Target, a glutaredoxin domain-containing protein from Diacronema lutheri: MGDANAGIQILVTAMGSNALQVAETRKLVDLLLNKKVTFEQIDGSSDADLRNKMWEKSGKRSYPQIFLNGEFWGDLDMIQSLVDNNEFDKTFAAYMTGPTPRNTQQE
Starting binder, an 85-residue minibinder: MVDPEELIRRLERNIRRYERYLEETGIPELRALVPQLKYIKKKVRETAREGGDQELLREYERLRRRTSRRAEQLYEEWLEAARRQ

The predicted pose of the binder on its target:
């Protein structure tokens, strides 16, 4: 039972040869952790066969990439757009492990 | 040759249809696919304004097709499950 409908996978890289991709990977991971999203990390530098299958599905050879139930969903820019428009929480509520953020933010 | 205005019209039809599927079914994956299509529509508009790069437009059309296929599959599976209930 814990199969493709279990959630979010992200294709990331630990390779330092492209500092922007490494930094964007870190930004995505930090954002998902802060939002309490459950996800699996796939390091494309460690698993070339899986990386190549994921690149074939997305049609691009970039990092990071976000997959939902085994299908390419988007990139960091798309996630940031949802956050900027206050759409992230309702979009991904089903994939969160903690309390759903509420519009009760106070300073 | 991908026509960005035609791609936008296809995206708009997909969005309307899958918003209806989402309203009817509540499927969590559909809730993520609708914003993806809205984002793709925004990117197609930006690409058209920036010179209409055909490689990017083809990429967005491929993603639209895959997402549409997935959304239809989710709905068909939901219908089959509902009939068994």
């Amino acid at each position: 039972m814990g199969d493709a409908n279990a959630g979010i996978q992200i294709l990331v890289t630990a390779m330092g040869s492209n500092a922007l991709q490494v930094a964007e990977t870190r930004k995505l991971v930090d954002l998902l952790l802060n939002k309490k999203v459950t996800f699996e990390q796939i390091d494309g530098s460690s698993d070339a066969d899986l990386r190549n299958k994921m690149w074939e599905k997305s049609g691009k050879r970039s990092y990071p990439q976000i997959f939902l139930n085994g299908e390419f969903w988007g990139d960091l820019d798309m996630i940031q757009s949802l956050v900027d428009n206050n759409e992230f929480d309702k979009t991904f509520a089903a994939y969160m492990t903690g309390p759903t953020p509420r519009n009760t933010q106070q300073e | 040759m991908v026509d960005p205005e035609e791609l936008i019209r296809r995206l708009e039809r997909n969005i309307r249809r899958y918003e209806r599927y989402l309203e009817e079914t509540g499927i969590p994956e559909l809730r993520a696919l609708v914003p993806q299509l809205k984002y793709i529509k925004k990117k197609v508009r930006e690409t058209a304004r920036e010179g209409g790069d055909q490689e990017l437009l083809r990429e967005y059309e491929r993603l639209r097709r895959r997402t549409s296929r997935r959304a239809e599959q989710l709905y068909e599976e939901w219908l089959e499950a509902a009939r068994r209930q």

The binder lies against a site made of several pieces of the target: K57, S58 and G59 at the end of one helix, the strand residues L68, E71, F72 and W73, the helix carrying D77, M78, S81 and L82, and the stretch from K90 to Y95. It is a mixed surface, with greasy and aromatic side chains next to charged ones and exposed strand backbone.

Two binder helices do the work. On helix 2, P28 rests on the target's A94 and Y95, E29 hydrogen-bonds to N69, Q36 hydrogen-bonds to the backbone of W73 while covering W73 and M78, and Y39 hydrogen-bonds to D77. A32, also on helix 2, contributes through its own backbone, which hydrogen-bonds to W73. On helix 3, L63 sits on F72 and R66 hydrogen-bonds to the backbone of K57.

Structures and binding outcomes here are all computed; nothing has been measured. Each step below alters the incumbent, the best design so far, and a variant replaces it only when it is predicted to bind better.

The first step is E59Q, on helix 3. In the incumbent, the binder's E59 makes only slight contact with the target's G59 and K60. Swap in Q59 and the binder is predicted to end up binding about like the incumbent, which stays. The glutamine side chain does gain a modelled hydrogen bond to the backbone of the target's G59, but the contacts don't show why that brings no benefit.

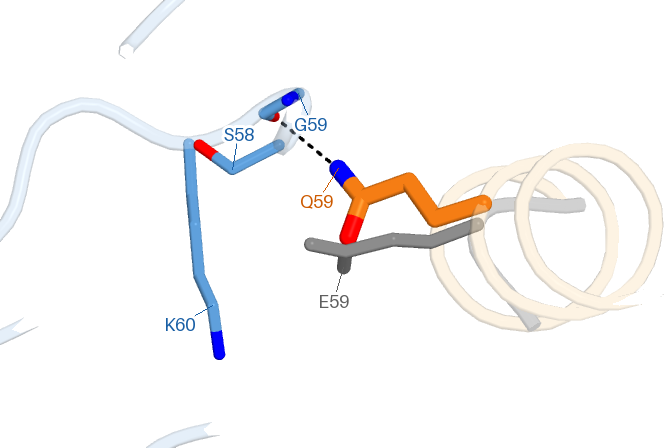
E59Q on the binder, with the old side chain in gray, the new one in orange and the target's S58, G59 and K60 in blue. Dashes in these pictures mark polar contacts in a single prediction; the discussion ignores those that don't recur across predictions.

Next is A32M, in the middle of helix 2. The alanine's listed contact is the backbone hydrogen bond to W73; its small side chain adds nothing notable. A32M is expected to improve binding, and it becomes the incumbent. The backbone bond remains, and the methionine side chain now reaches L68, W73, T91, F92 and Y95, while E29 loses its packing against N69. The likely reason is size and greasiness: a long nonpolar side chain covers a largely nonpolar patch that alanine leaves open.

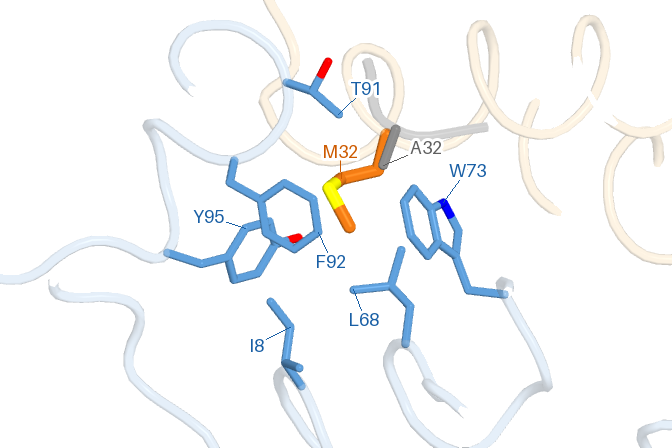
A32M on the binder, with the target's I8, L68, W73, T91, F92 and Y95.

The following step pairs two helix 2 changes, Q36W/Y39V. Q36 hydrogen-bonds to the backbone of W73 and covers W73 and M78; Y39 hydrogen-bonds to D77 and lies on D77 and M78. Scoring of the pair places it far below the incumbent in predicted binding, so it is dropped. The model does not settle on a position for either new side chain. Valine cannot hydrogen-bond to D77 through its side chain, which may be part of the cost, but the two changes are not separated here.

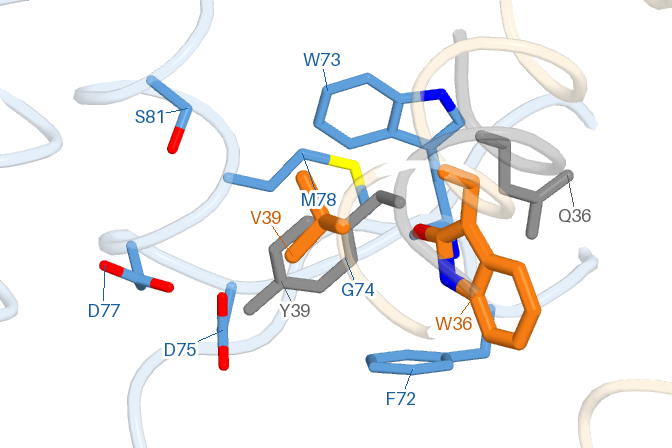
Q36W and Y39V on the binder, with the target's F72, W73, G74, D75, D77, M78 and S81.

Now R31Q/R66H, one change on each helix. R31 only grazes K90 and T91, while R66 lies along E71 and forms a salt bridge with it. If you make this pair of changes, predicted binding stays about where it was, and the incumbent is kept. Q31 rests more fully on K90 and T91, H66 keeps a hydrogen bond and packing to E71, and M32 also touches I8. The interaction with E71 survives in another form, which may be why little changes.

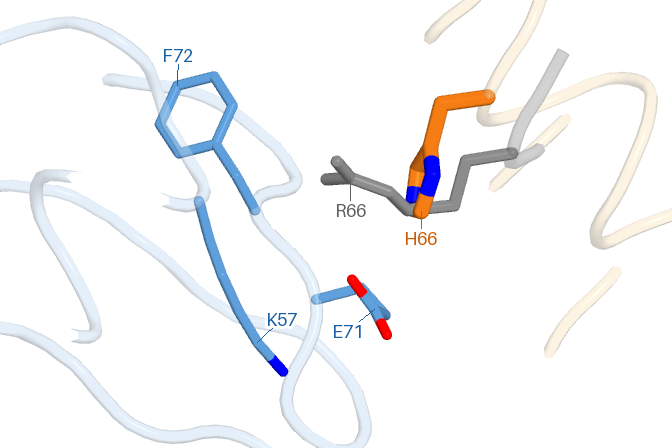
R66H on the binder, with the target's K57, E71 and F72.

Q36H/R66K returns to two positions already tried. Q36 still bonds to the backbone of W73 and covers W73 and M78; R66 still pairs with E71. Relative to the incumbent, the double change is predicted to weaken the association with the target by a large margin, and it is set aside. Yet H36 keeps the W73 backbone bond and the packing on W73, losing only M78, and K66 keeps the salt bridge but not the packing on E71. R31 even gains contact with T91. The listed contacts do not account for so large a drop, nor say which change causes it.

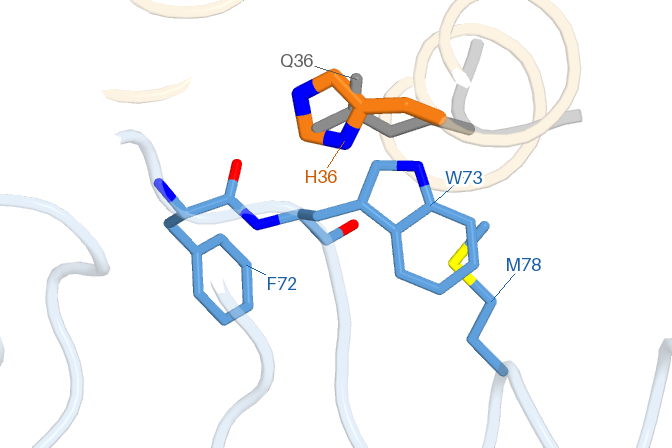
Q36H on the binder, with the target's F72, W73 and M78.

The next step is M1H/P35A. M1, in the loop at the start of the chain, has no steady contact with the target; P35, within helix 2, rests on T91. Of the two, the incumbent and this variant, the better predicted binder is the variant, and both changes are carried forward. H1 still makes no steady contact, and A35 makes only slight ones, with W73, M78, L82 and T91, while R31 now lies on T91. One possible reason is that alanine suits a helix better than proline does, but the step cannot divide the gain between the two changes.

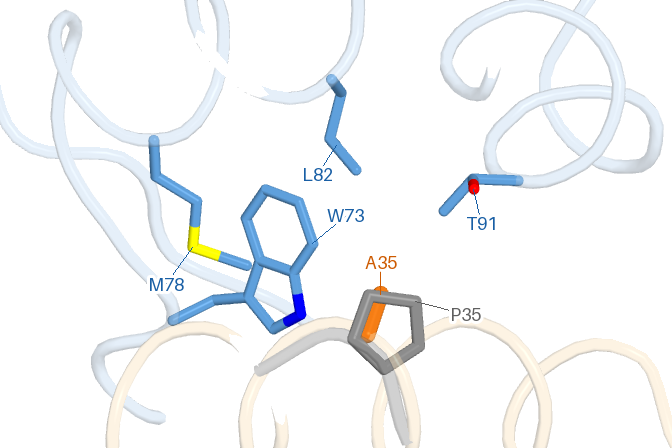
P35A on the binder, with the target's W73, M78, L82 and T91.

E55R, on helix 3, reverses a charge at a residue with no steady target contact. Swap it in and the binder is predicted to perform about as the incumbent does, so the incumbent stays. R55 finds no steady contact either. E29 picks up packing on L68, and Q36 loses a hydrogen bond to the backbone of F72. A position this far from the target probably has little direct say in binding.

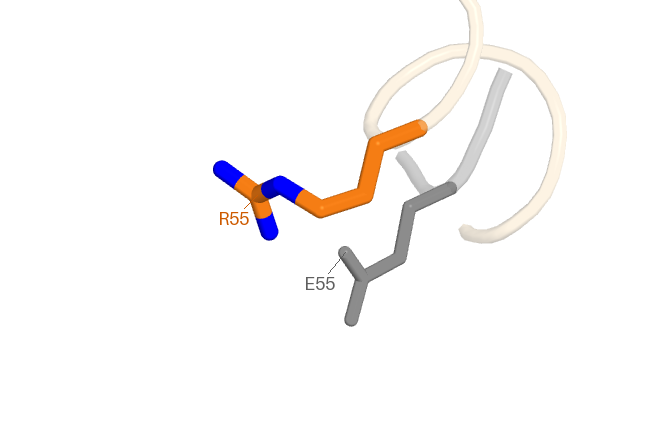
E55R on the binder, with no target residue close enough to be drawn.

R70T, also on helix 3, replaces an arginine that just brushes the target's N69. The change is expected to leave binding about as it is, and it is not carried forward. T70 is too short to keep even that slight contact, though E29 gains packing on L68. The arginine's touch was probably too weak to matter much.

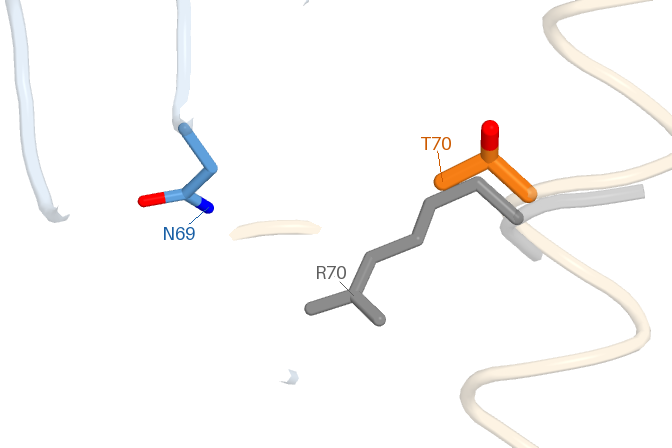
R70T on the binder, with the target's N69.

E59N/R83A comes back to position 59 with a shorter amide and adds a change near the end of helix 3. The binder's E59 lightly touches the target's S58 and G59; R83 has no steady contact. Scoring of the pair places it above the incumbent in predicted binding, and both changes are kept. The side chain of N59 hydrogen-bonds to the backbone of S58, while A83 still touches nothing steadily. The new bond may help, but R83A comes along with it, so the gain cannot be assigned to N59 alone.

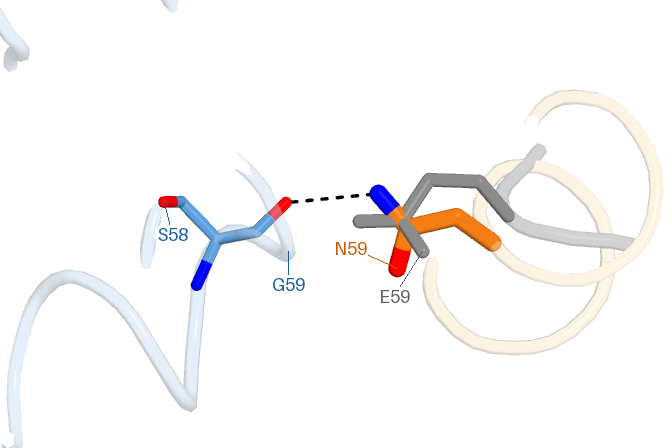
E59N on the binder, with the target's S58 and G59.

R45K/A82K changes one residue on helix 2 and one on helix 3, neither in steady contact with the target. If you make both, predicted binding stays roughly put, and the incumbent remains. The two new lysines reach no steady contact either, so the flat result fits their position away from the interface.

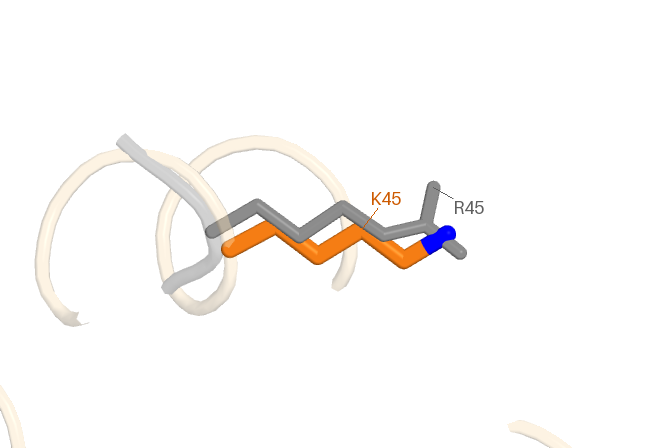
R45K on the binder, with no target residue close enough to be drawn.

R66Q/T67A is next on helix 3. R66 now does three things: it hydrogen-bonds to the backbone of K57, lies on E71 and forms a salt bridge with E71. T67 has no steady contact. Relative to the incumbent, the pair is predicted to leave the association with the target much the same, and it is not adopted. Q66 gives up the salt bridge and the K57 bond, keeps its packing on E71 and hydrogen-bonds to the backbone of F72; A67 touches nothing steadily. The new polar contact may make up for the lost charge pairing.

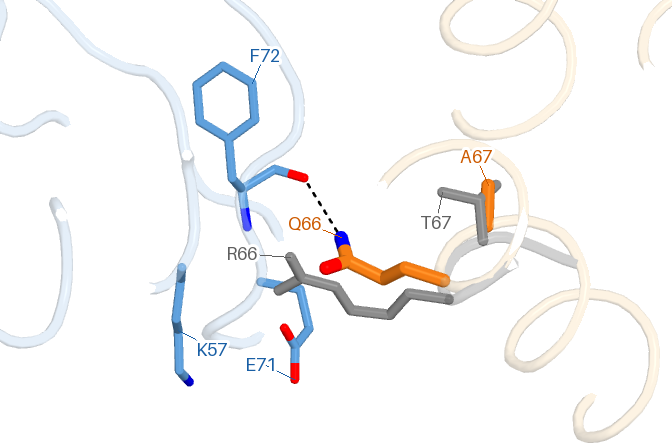
R66Q and T67A on the binder, with the target's K57, E71 and F72.

R31K/M32I changes two neighbors on helix 2. R31 lies on T91 with its positive charge near that of K90, and M32 covers L68, W73, T91, F92 and Y95. Of the two, the incumbent and this variant, the better predicted binder is the incumbent, by a wide margin. K31 hydrogen-bonds to the backbone of K90 and stays on T91, and I32 keeps every contact listed for M32. Away from the changes, R62 loses its hydrogen bond to the backbone of K57. Isoleucine is branched and stiffer than methionine, so it may fit this patch less well, but the contact list does not show it.

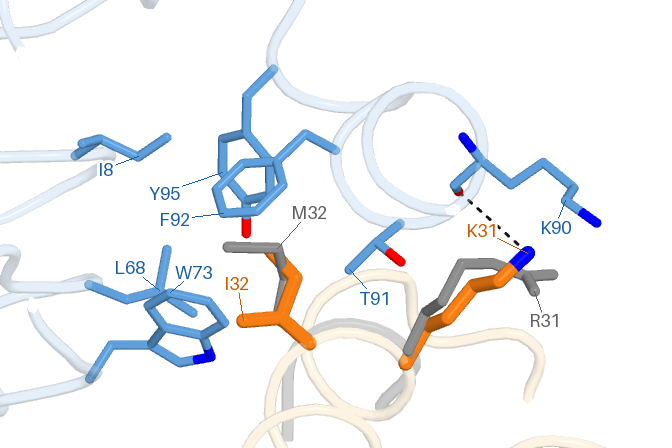
R31K and M32I on the binder, with the target's I8, L68, W73, K90, T91, F92 and Y95.

M32I/K42Y tries the isoleucine again with a different partner. M32 has the same broad contacts as before, and K42, farther along helix 2, only brushes S81. Swap in both and the binder is predicted to end up far weaker, so the incumbent stays. I32 again matches methionine's listed contacts, while Y42 finds no steady one. Nearby, Y39 loses its hydrogen bond to D77 and K43 loses its salt bridge with D77. Those losses may contribute; M32I is the change this step shares with the one before.

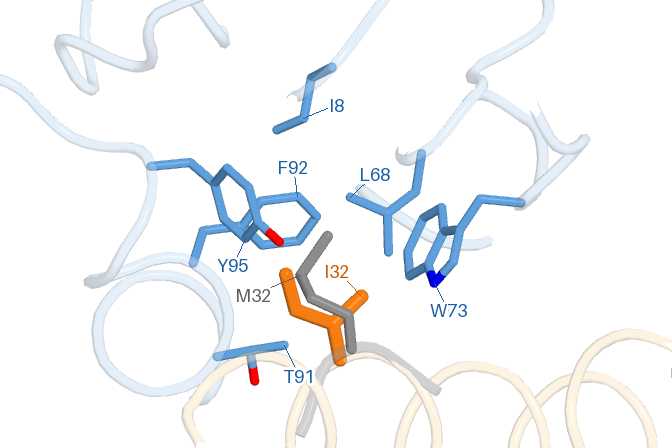
M32I on the binder, with the target's I8, L68, W73, T91, F92 and Y95.

E29K/Q36N alters two polar residues on helix 2. E29 hydrogen-bonds to N69, and Q36 hydrogen-bonds to the backbone of F72 and W73 while lying on W73. The pair is expected to weaken binding severely, and it is rejected. Neither new side chain settles into a reliable modelled position. Asparagine is shorter than glutamine and may not reach the strand in the same way, but E29K could equally share the blame.

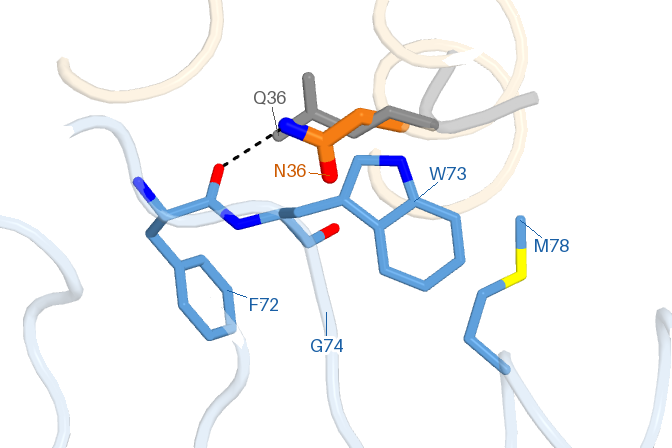
Q36N on the binder, with the target's F72, W73, G74 and M78.

V44A trims a helix 2 residue that has no steady contact with the target. Scoring places the variant about level with the incumbent in predicted binding, and the incumbent is retained. A44 makes no steady contact either, which fits a position with little direct role.

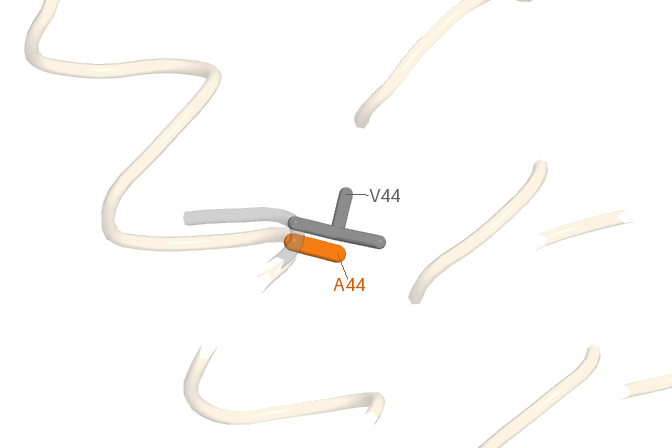
V44A on the binder, with no target residue close enough to be drawn.

L56K puts a charge in place of a greasy side chain on helix 3, again at a residue without steady target contact. Make this change and predicted binding hardly moves; the incumbent stays. K56 does not reach the target steadily, so its charge probably has little to act on there.

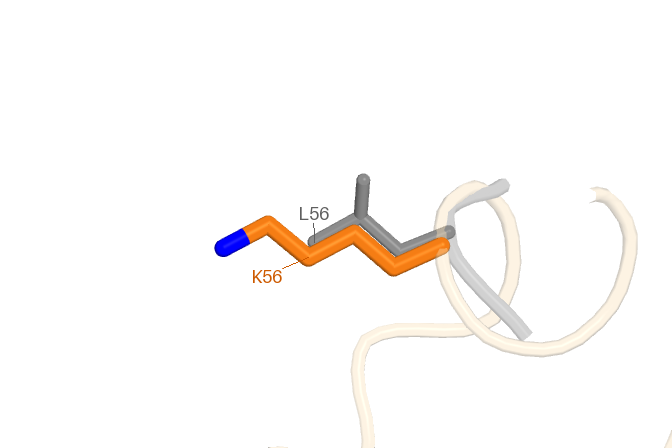
L56K on the binder, with no target residue close enough to be drawn.

Y39W/K43R works on the helix 2 residues facing D77. Y39 hydrogen-bonds to D77 and lies on D77 and M78; K43 forms a salt bridge with D77. Relative to the incumbent, this pair is not predicted to alter the association with the target appreciably, and it is not carried forward. W39 keeps the D77 hydrogen bond and lies on D75 and M78, R43 only grazes D77, and R66 gains a hydrogen bond to the backbone of F72. Tryptophan preserves both the aromatic bulk and the polar contact, which may offset the lost salt bridge.

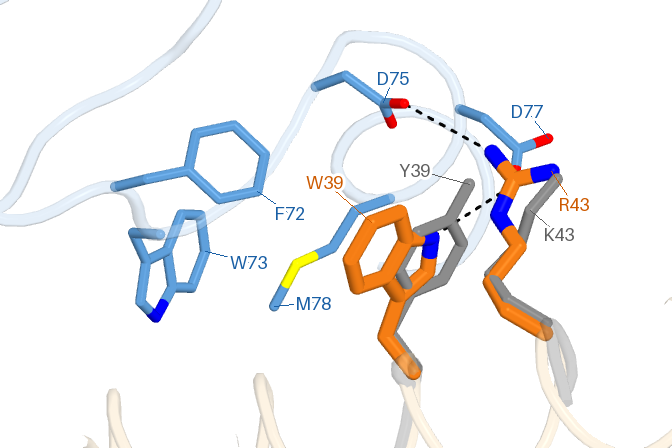
Y39W and K43R on the binder, with the target's F72, W73, D75, D77 and M78.

The overall best design is therefore the start plus M1H, A32M, P35A, E59N and R83A. It is predicted to bind far better than the start, with a confidently modelled interface.

Final binder: HVDPEELIRRLERNIRRYERYLEETGIPELRMLVAQLKYIKKKVRETAREGGDQELLRNYERLRRRTSRRAEQLYEEWLEAAARQ

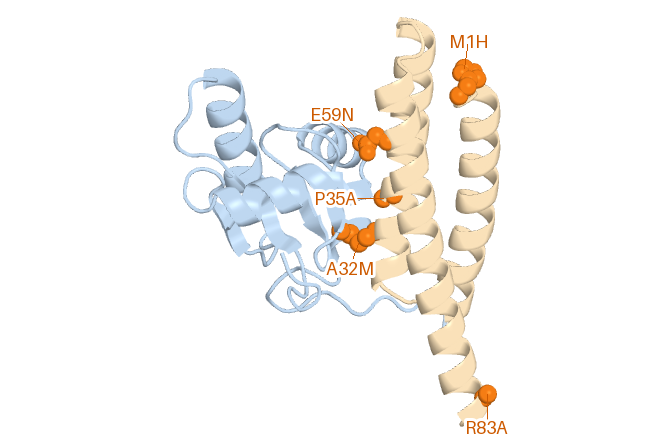
The whole final complex, with the target in pale blue, the binder in pale orange and the side chains that differ from the start as orange spheres.

For this target, the predictions favor a binder whose helix 2 carries most of the interface. Position 32 wants a long, flexible, nonpolar side chain over L68, W73, T91, F92 and Y95. Methionine in place of alanine is the one improvement here that stands on a single change. Isoleucine is best avoided: both variants containing it fall far behind, though each has a second change.

Position 36 favors glutamine, whose side chain bonds to the strand backbone at F72 and W73 while covering W73. Tryptophan, histidine and asparagine each appear in a much weaker predicted binder, always with a partner change, so the case for keeping glutamine is strong but not isolated. At 39, an aromatic residue that can also hydrogen-bond to D77 looks suitable: tyrosine and tryptophan both serve, while valine appears only in a poor pair. A positive charge at 43 can pair with D77, but the strict need for that salt bridge is doubtful.

On helix 3, L63 covers F72 in the final model, though no step tests it. Position 66 is forgiving, since histidine and glutamine hold predicted binding level in their pairs; lysine there remains unresolved. At 59, asparagine bonding to the backbone of S58 is a reasonable choice, with its share of the gain unproven. The same caution applies to alanine at 35. Changes at residues well away from the target, such as 44, 55 and 56, are predicted to do little, so effort is better spent on the helix 2 face.